Substitutions in an antibody against an Asgard PRC-barrel protein

The starting design was an antibody Fv set against a PRC-barrel domain-containing protein from the Asgard group. Structures and binding outcomes alike were computed from predicted complexes, with nothing measured. Residues are numbered sequentially along each chain, not by an antibody scheme.

Target sequence: MSKVTPDMLKNKEVFDSTGVKVGKIHDVVREQYKRISADFLEVQLIKRVNLGPKIIVKVRTRDAELMEDGSVKVKFTKDELKTMLKEQELQKHPPTI

Starting design: VH: EVKLLESGPGLVQPSQTLSLTCTVSGFSLTSYVVSWVRQPPGKGLEWIAAISSGGSTEYNSALKSRLSINRDTSKSQVFLKMNSLQTEDTAIYFCTRLSDTNSLDYWGPGTMVTVSS VL: DIQMTQSPPSLSASLGDKVTITCQASQDSLILAAWYQQKPGKAPRQLIRYWEILELGTPSRFSGSGSGRDFSFSISNVASEDIASYYCLQIWDPFTFGAGTKLEIK

Computed backbone of the complex, before any changes:
């Protein structure tokens, strides 16, 4: 089994489950949840013009595959990734009463 | 408190150059994108230019040849120039800020620019 | 260049109605749509980001949805303070507003 480090994945192209390019790997992060941890790919969605803040969607590493050409394929469609982005934004900024 | 305020000449003649200033407070220009949006009387909104937190510039492609956006971060000012004015450039000109969530969240009150002989 | 085709250009509604405004992007891409309200003589105010997330202070009777190229904005239980023009915005490449929808109360 080959070792894969966060630095080896940075800037690798990311494709959705149908083969559509959606962005690149920004970083690989581990998040702690009380008694468990989980590893995530930070997938930067690439706008044609990068004018504002980076748009990051987290994808579990288990939901991604490193391809032989060095690209990364996620098991979600681009529409599913957009839904994941929206859900992750709500978790970061929950509605206030 | 985040604020943006536009200032400009009001009335200008065709073929002249428009110079607008957006003065901001409550945030640093090195941390946020500032954008210009215009609205002709009775018509819709049109994005025209932006300058990023790092100083990169972007323009509406239809207007790009006539536009220049610059800033002075020490004075908290963003400048817009538009050359070769025509009557269809008559509009309210707004400056606005792009938030950390890629939203135009704060707007100035706008300044009216009338291009007429 | 991404175009946003907004419709209808105007709406006339009674108090308490539900109204829906649509925008369609010219490309099936990673479009992140926003919705803006502009009352007469005022600067626009953002109501919705990421096609359906309400901004702080946006009443819950406002809603958004989106799938692919198609985005919708709805006001349930329309009130007199909702008299305004409404605009969609795409932020993908570059910023493009829809043409707007003027809401009037009859």
């Amino acid at each position: 089994m080959s070792k894969v480090t966060p630095d080896m994945l940075k800037n690798k192209e990311v494709f959705d489950s149908t083969g559509v390019k959606v962005g690149k790997i920004h970083d690989v992060v581990r998040e702690q949840y009380k008694r468990i941890s989980a590893d995530f790919l930070e997938v930067q969605l690439i706008k044609r013009v990068n004018l504002g803040p980076k748009i990051i969607v987290k994808v579990r590493t288990r939901d991604a595959e490193l391809m032989e050409d060095g690209s990364v394929k996620v098991k979600f469609t681009k529409d599913e990734l957009k839904t994941m982005l929206k859900e992750q934004e709500l978790q970061k900024h929950p509605p206030t009463i | 408190e985040v604020k943006l305020l536009e200032s400009g000449p009001g009335l200008v003649q065709p073929s002249q150059t428009l110079s607008l200033t957006c003065t901001v407070s409550g945030f640093s220009l090195t941390s946020y994108v500032v954008s210009w949006v215009r609205q002709p009387p009775g018509k819709g909104l049109e994005w025209i230019a932006a300058i990023s937190s790092g100083g990169s510039t972007e323009y509406n492609s239809a207007l790009k040849s006539r536009l220049s956006i610059n800033r002075d971060t020490s004075k908290s000012q963003v400048f817009l120039k538009m050359n070769s004015l025509q009557t269809e450039d008559t509009a309210i000109y707004f400056c606005t800020r792009l938030s950390d969530t890629n939203s135009l969240d704060y707007w100035g009150p706008g300044t009216m620019v009338t291009v007429s002989s | 260049d991404i175009q946003m085709t907004q419709s209808p250009p105007s709406l006339s509604a009674s108090l308490g109605d539900k109204v829906t405004i649509t925008c369609q992007a010219s490309q099936d891409s990673l479009i992140l749509a926003a919705w803006y309200q502009q009352k007469p003589g005022k600067a626009p105010r953002q109501l919705i980001r990421y096609w359906e997330i309400l901004e702080l202070g946006t009443p819950s009777r406002f809603s958004g949805s989106g799938s692919g190229r198609d985005f919708s904005f709805s006001i349930s239980n329309v009130a007199s303070e909702d008299i305004a023009s409404y605009y969609c915005l795409q932020i993908w490449d570059p910023f493009t507003f829809g043409a707007g929808t003027k809401l009037e109360i009859k």

The Fv straddled a loop and a helix. On the target loop from Ile46 to Pro53, light CDR3 met Ile46, Lys47 and Arg48, while both chains surrounded Leu51. Light CDR1 and CDR2 lay along the target helix from Lys78 to Leu90, mixing nonpolar contacts with salt bridges.

The call for light W92D+D93G was that predicted binding went up. In CDR3, light Trp92 had rested on target Ile46 and Lys47. Asp92 instead took over the salt bridge to target Arg48 from light Asp93 and formed backbone hydrogen bonds with target Arg48 and Val49. Light Gln27 also bonded to that arginine. Closer pairing with the loop may explain the gain, and this mutant became the parent sequence.

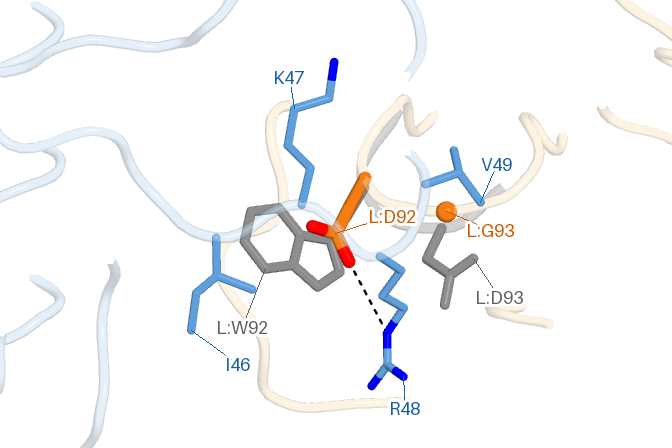
Light W92D+D93G beside target Ile46, Lys47, Arg48 and Val49, with old side chains gray, new ones orange and target residues blue. Dashes in these pictures mark polar contacts in a single prediction; the text counts only contacts that most of the models share.

According to the prediction, light I31D+W51G made the binder no better or worse at holding the target. In CDR1, light Asp31 replaced a backbone hydrogen bond to target Lys82 with a salt bridge, but sat near the like charge of target Asp79. In CDR2, Gly51 gave up the tryptophan's contacts with target Lys82 and Lys86. The parent sequence stayed.

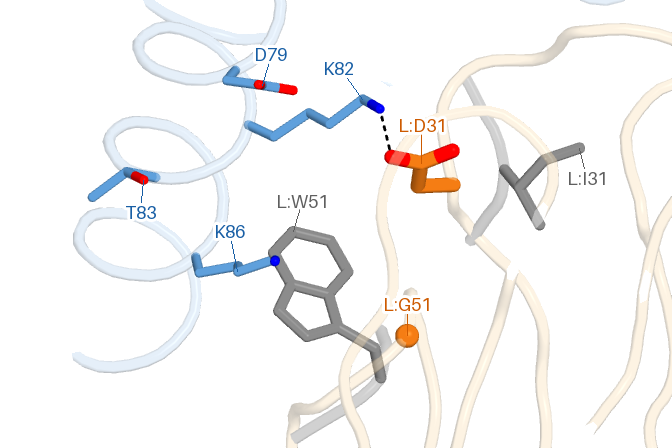
Light I31D+W51G with target Asp79, Lys82, Thr83 and Lys86.

Put simply, light I91T was expected to make the binder stick more tightly. This CDR3 residue only grazed target Lys47 before, and Lys47 and Val49 afterward, so its own contacts explain little. Light Tyr50 gained contact with target Leu85, hinting that the smaller side chain let its neighbors settle. The substitution was carried forward.

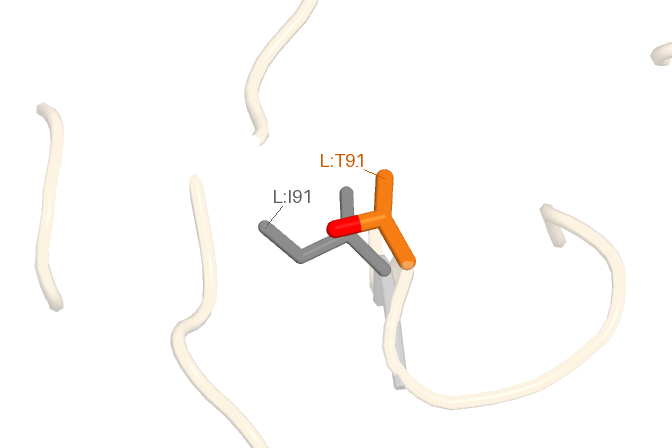
Light I91T, with no target residue near enough to be drawn.

With heavy T101N + light D28G in place, the binder fell far below the parent sequence in predicted binding. Heavy Asn101 in CDR3 gained a hydrogen bond to target Glu89, but light Gly28 in CDR1 lost the aspartate's backbone bond to target Lys78. Removing an acid near the helix's lysines may have been costly, though neither substitution was tested alone.

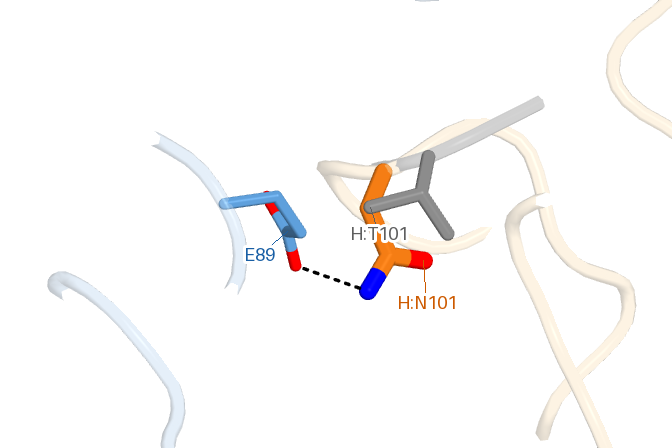
Heavy T101N with target Glu89.

For heavy D100E+T101S, the call was flat predicted binding. Position 100 skimmed target Pro53 with either acid, while Ser101 made a hydrogen bond to target Glu89 that threonine had not. Such a bond may merely replace one with water, and the pair was not kept.

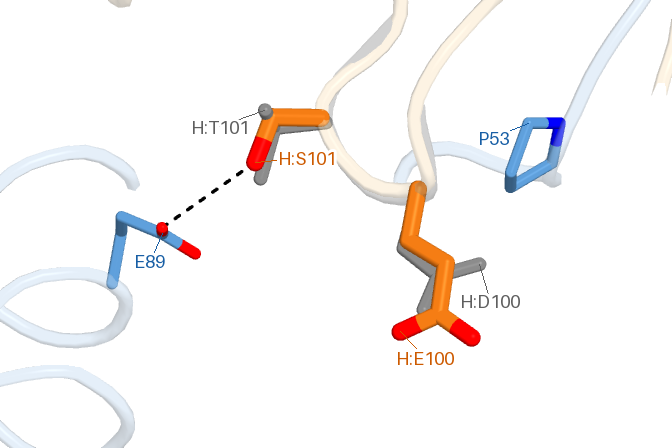
Heavy D100E+T101S with target Pro53 and Glu89.

The prediction had light L30Y+F95L holding the target less well. Light Leu30 had sat against target Leu45, Ile55 and Lys82; tyrosine added target Val22 and Lys78 but left Ile55. In CDR3, light Leu95 hardly reached target Leu51, which the phenylalanine ring had covered. Either change could have spoiled a close nonpolar fit.

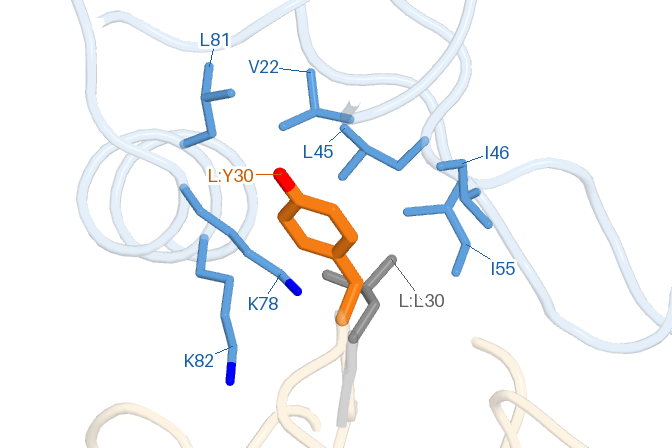
Light L30Y among target Val22, Leu45, Ile55, Lys78 and Lys82.

In short, heavy L98F + light L32P was modelled to stick just as before. Heavy Phe98 in CDR3 pressed on target Gly52 and Pro53, which leucine had only brushed, and light Pro32 kept the contacts with target Ile55 and Leu85. However, heavy Asn102 lost its hydrogen bonds to target Lys47 and the Pro53 backbone. Gains and losses perhaps cancelled, and the parent sequence stood.

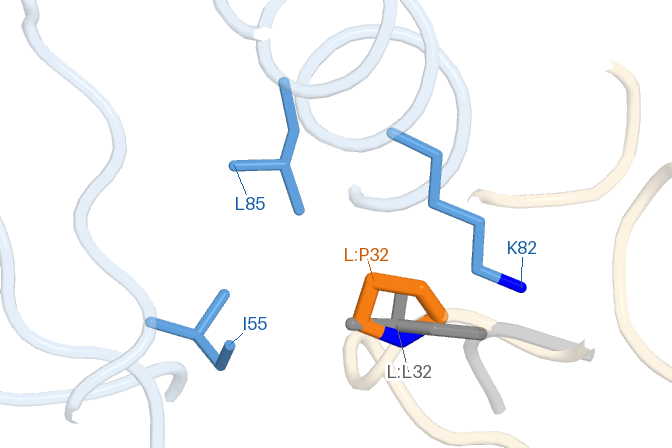
Light L32P with target Ile55, Lys82 and Leu85.

Carrying light Y50I+F95M, the binder underperformed the parent sequence in the prediction. Light Ile50 still met target Lys86 and Glu89 but lost the tyrosine's contact with Leu85, and light Met95 scarcely touched target Leu51. Each substitution removed an aromatic ring from a target leucine, a plausible cost that could not be divided between them.

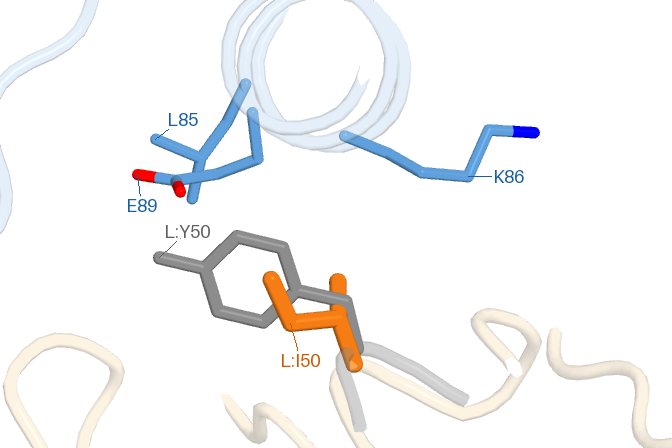
Light Y50I with target Leu85, Lys86 and Glu89.

The verdict on heavy S52W+N102Q was that predicted binding dropped sharply. In CDR2, heavy Trp52 leaned on target Leu51 and Gly52, where serine had made little contact, but heavy Ala50 and Glu58 lost their hold on that leucine. The longer Gln102 kept the hydrogen bond to target Lys47 and lost the one to the Pro53 backbone. Added bulk may have pushed the loop out of its seat.

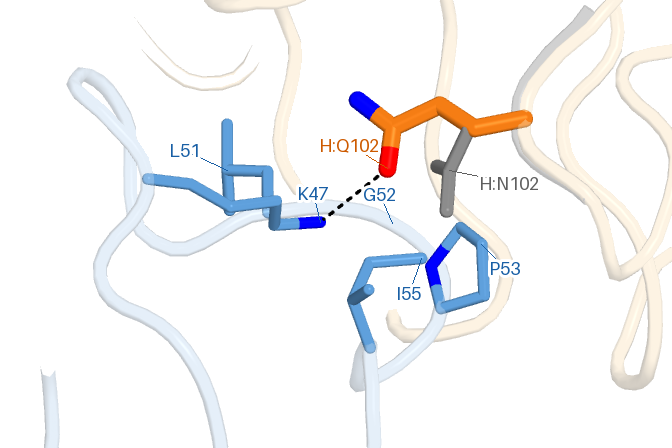
Heavy N102Q with target Lys47, Leu51, Gly52, Pro53 and Ile55.

By the prediction, light I31D alone made the binder worse at holding the target. The salt bridge to target Lys82 again replaced the backbone hydrogen bond, while light Leu30 came off that lysine, light Leu32 off target Leu85, and light Asp28 lost its backbone bond to target Lys78. The new charge apparently unsettled CDR1. Since the earlier pair was neutral, W51G may have offset this, although the parent sequence had changed in between.

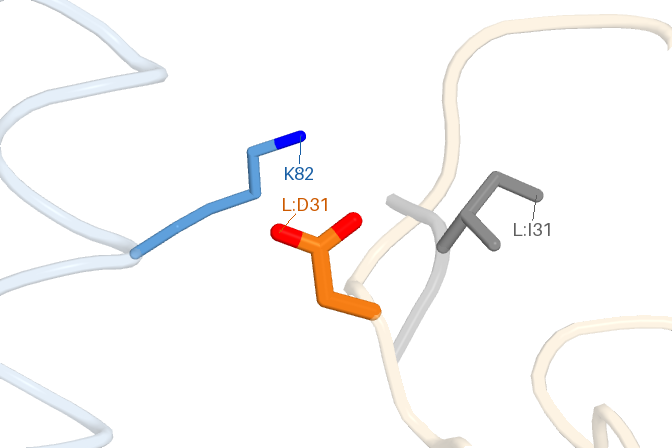
Light I31D with target Lys82.

Heavy D100E by itself was expected to leave the binder sticking as it had. The longer acid still only skimmed target Pro53, and light Asp92 lost some contact with target Arg48 at no evident cost. This implied that T101S had also been about neutral. The substitution was dropped.

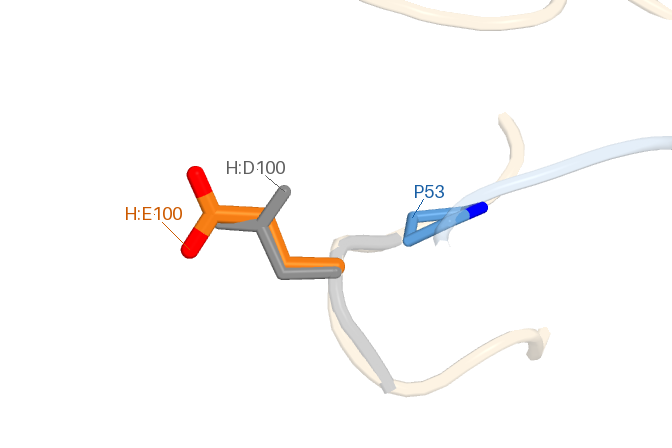
Heavy D100E with target Pro53.

With heavy S52G + light D92Y in place, the binder outperformed the parent sequence in predicted binding. Light Tyr92 gave up the salt bridge and the backbone bond to target Val49, but kept the backbone bond to target Arg48 and lay across Ile46, Lys47 and Arg48. An aromatic ring suits the nonpolar stems of basic side chains. Heavy Gly52 stayed marginal to target Leu51, while heavy Glu58 gained a hydrogen bond to the target Asn50 backbone, perhaps given more room. Either substitution could have helped, and both entered the parent sequence.

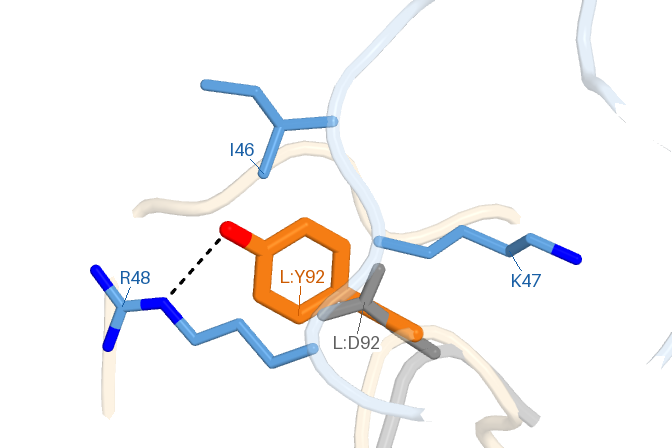
Light D92Y with target Ile46, Lys47 and Arg48.

The call for heavy S56A+D100N was no real change in predicted binding. In CDR2, Ala56 lost the serine's hydrogen bond to the target Asn50 backbone, and Asn100 remained at the fringe of target Pro53. Neither that bond nor the charge seemed important, and the mutant was set aside.

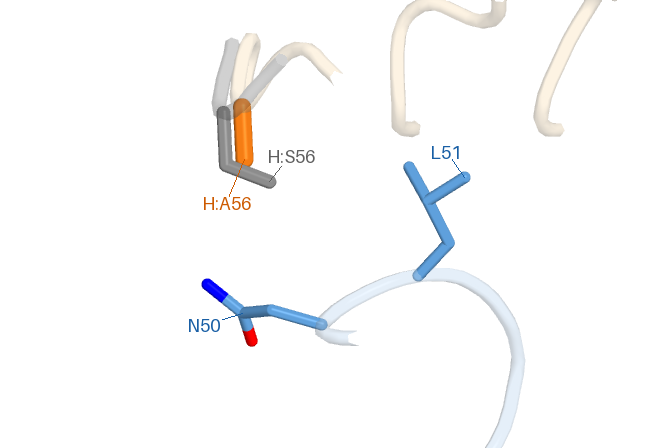
Heavy S56A with target Asn50 and Leu51.

According to the prediction, heavy S56P held the target no better or worse. Proline exchanged the same hydrogen bond for simple contact with target Asn50, again suggesting a tolerant position. The parent sequence kept its serine.

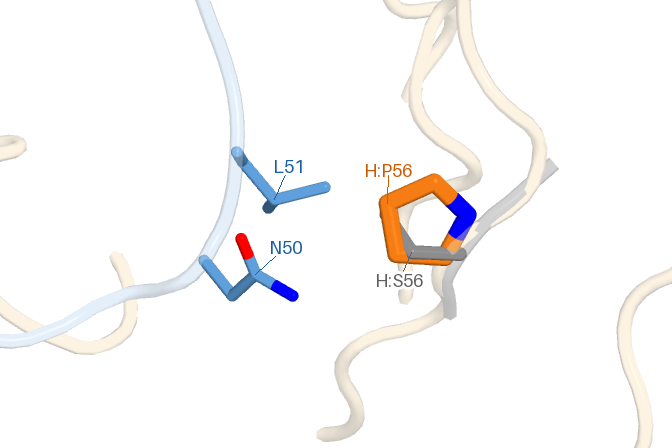
Heavy S56P with target Asn50 and Leu51.

Simply put, light Y50N was expected to make the binder stick less tightly. Tyrosine had spanned target Leu85, Lys86 and Glu89, whereas asparagine offered only a hydrogen bond to Glu89. Light Arg49 also lost its salt bridge to that glutamate. Together with the isoleucine mutant, this suggested that the helix needed a broad ring here.

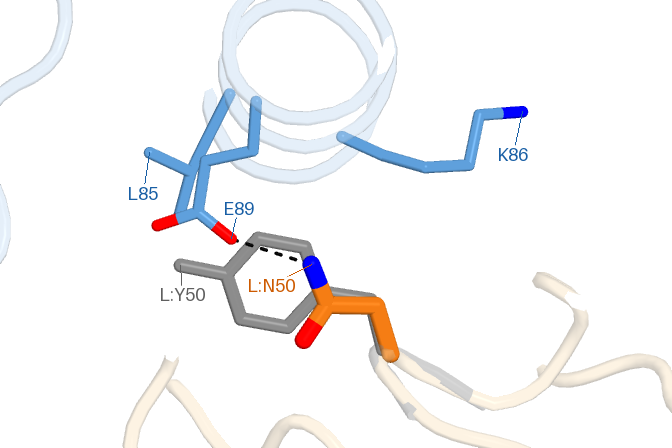
Light Y50N with target Leu85, Lys86 and Glu89.

With light G93D restoring the original aspartate, the binder matched the parent sequence in the prediction. Asp93 rested on target Arg48, which glycine had only grazed, without regaining the salt bridge. Light Phe95 shifted from target Leu51 to Val49, and heavy Ala50 also left Leu51. The rearrangement brought no net benefit, so glycine stayed.

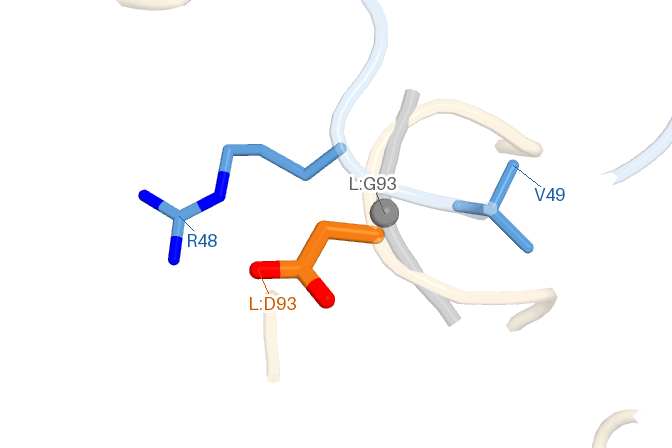
Light G93D with target Arg48 and Val49.

For light P94S, the call was a steep fall in predicted binding. Neither residue did more than brush the target near Val49, yet heavy Ala50 lost target Leu51, heavy Glu58 its bond to target Asn50, and light Gly68 its backbone bond to target Lys82. Proline restricts the backbone, so it probably held light CDR3 in a shape on which the wider interface depended.

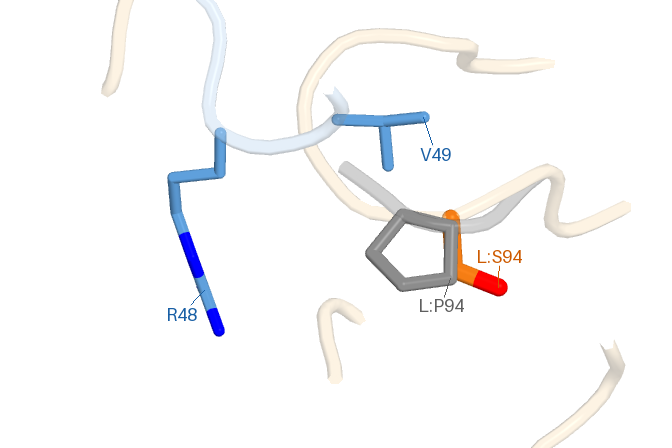
Light P94S with target Arg48 and Val49.

The prediction made light Y92R far worse at holding the target. Arginine kept the backbone bond to target Arg48 and bonded to the target Ile46 backbone, but lost the ring's broad contact. Heavy Ala50 and Glu58 again lost contacts with the loop. Unlike tryptophan, aspartate or tyrosine, it also put a positive charge beside target Lys47 and Arg48, where repulsion is likely. It was not kept.

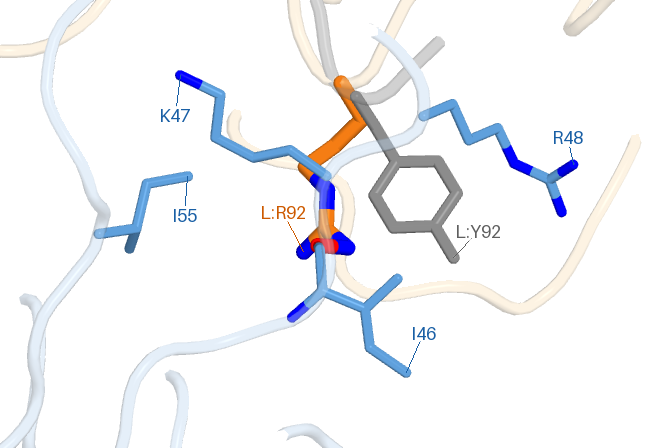
Light Y92R with target Ile46, Lys47, Arg48 and Ile55.

The best design overall carried heavy S52G and light I91T+W92Y+D93G. Its predicted binding was far better than the starting design's, and its interface was modelled with confidence.

Final design: VH: EVKLLESGPGLVQPSQTLSLTCTVSGFSLTSYVVSWVRQPPGKGLEWIAAIGSGGSTEYNSALKSRLSINRDTSKSQVFLKMNSLQTEDTAIYFCTRLSDTNSLDYWGPGTMVTVSS VL: DIQMTQSPPSLSASLGDKVTITCQASQDSLILAAWYQQKPGKAPRQLIRYWEILELGTPSRFSGSGSGRDFSFSISNVASEDIASYYCLQTYGPFTFGAGTKLEIK

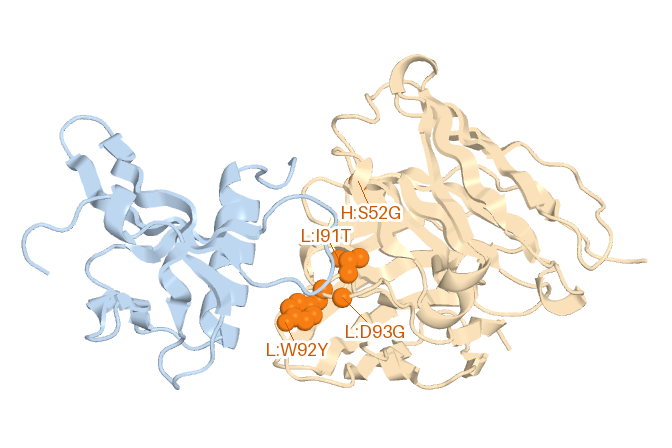
The final complex, with the target pale blue, the binder pale orange and side chains that differ from the start as orange spheres.

On the target's loop, the predictions favored tyrosine at light 92, lying across Ile46, Lys47 and Arg48 while bonding to the backbone. Aspartate was workable there, and positive charge is best avoided. They favored threonine at light 91 and a rigid proline at light 94, although both hardly touched the target. The better designs also kept light Phe95 against target Leu51, a small residue at heavy 52 and heavy Asn102 for hydrogen bonds, though that evidence came from paired substitutions.

On the helix, the predictions favored an aromatic ring at light 50 over target Leu85, Lys86 and Glu89, and isoleucine over aspartate at light 31. Light Asp28 by target Lys78 and light Leu30 against target Val22 and Leu45 also looked worth keeping, with less certainty. Heavy 56 and 100 tolerated every replacement tried. Above all, the predictions argued against giving up close packing or loop shape merely to add a hydrogen bond or salt bridge.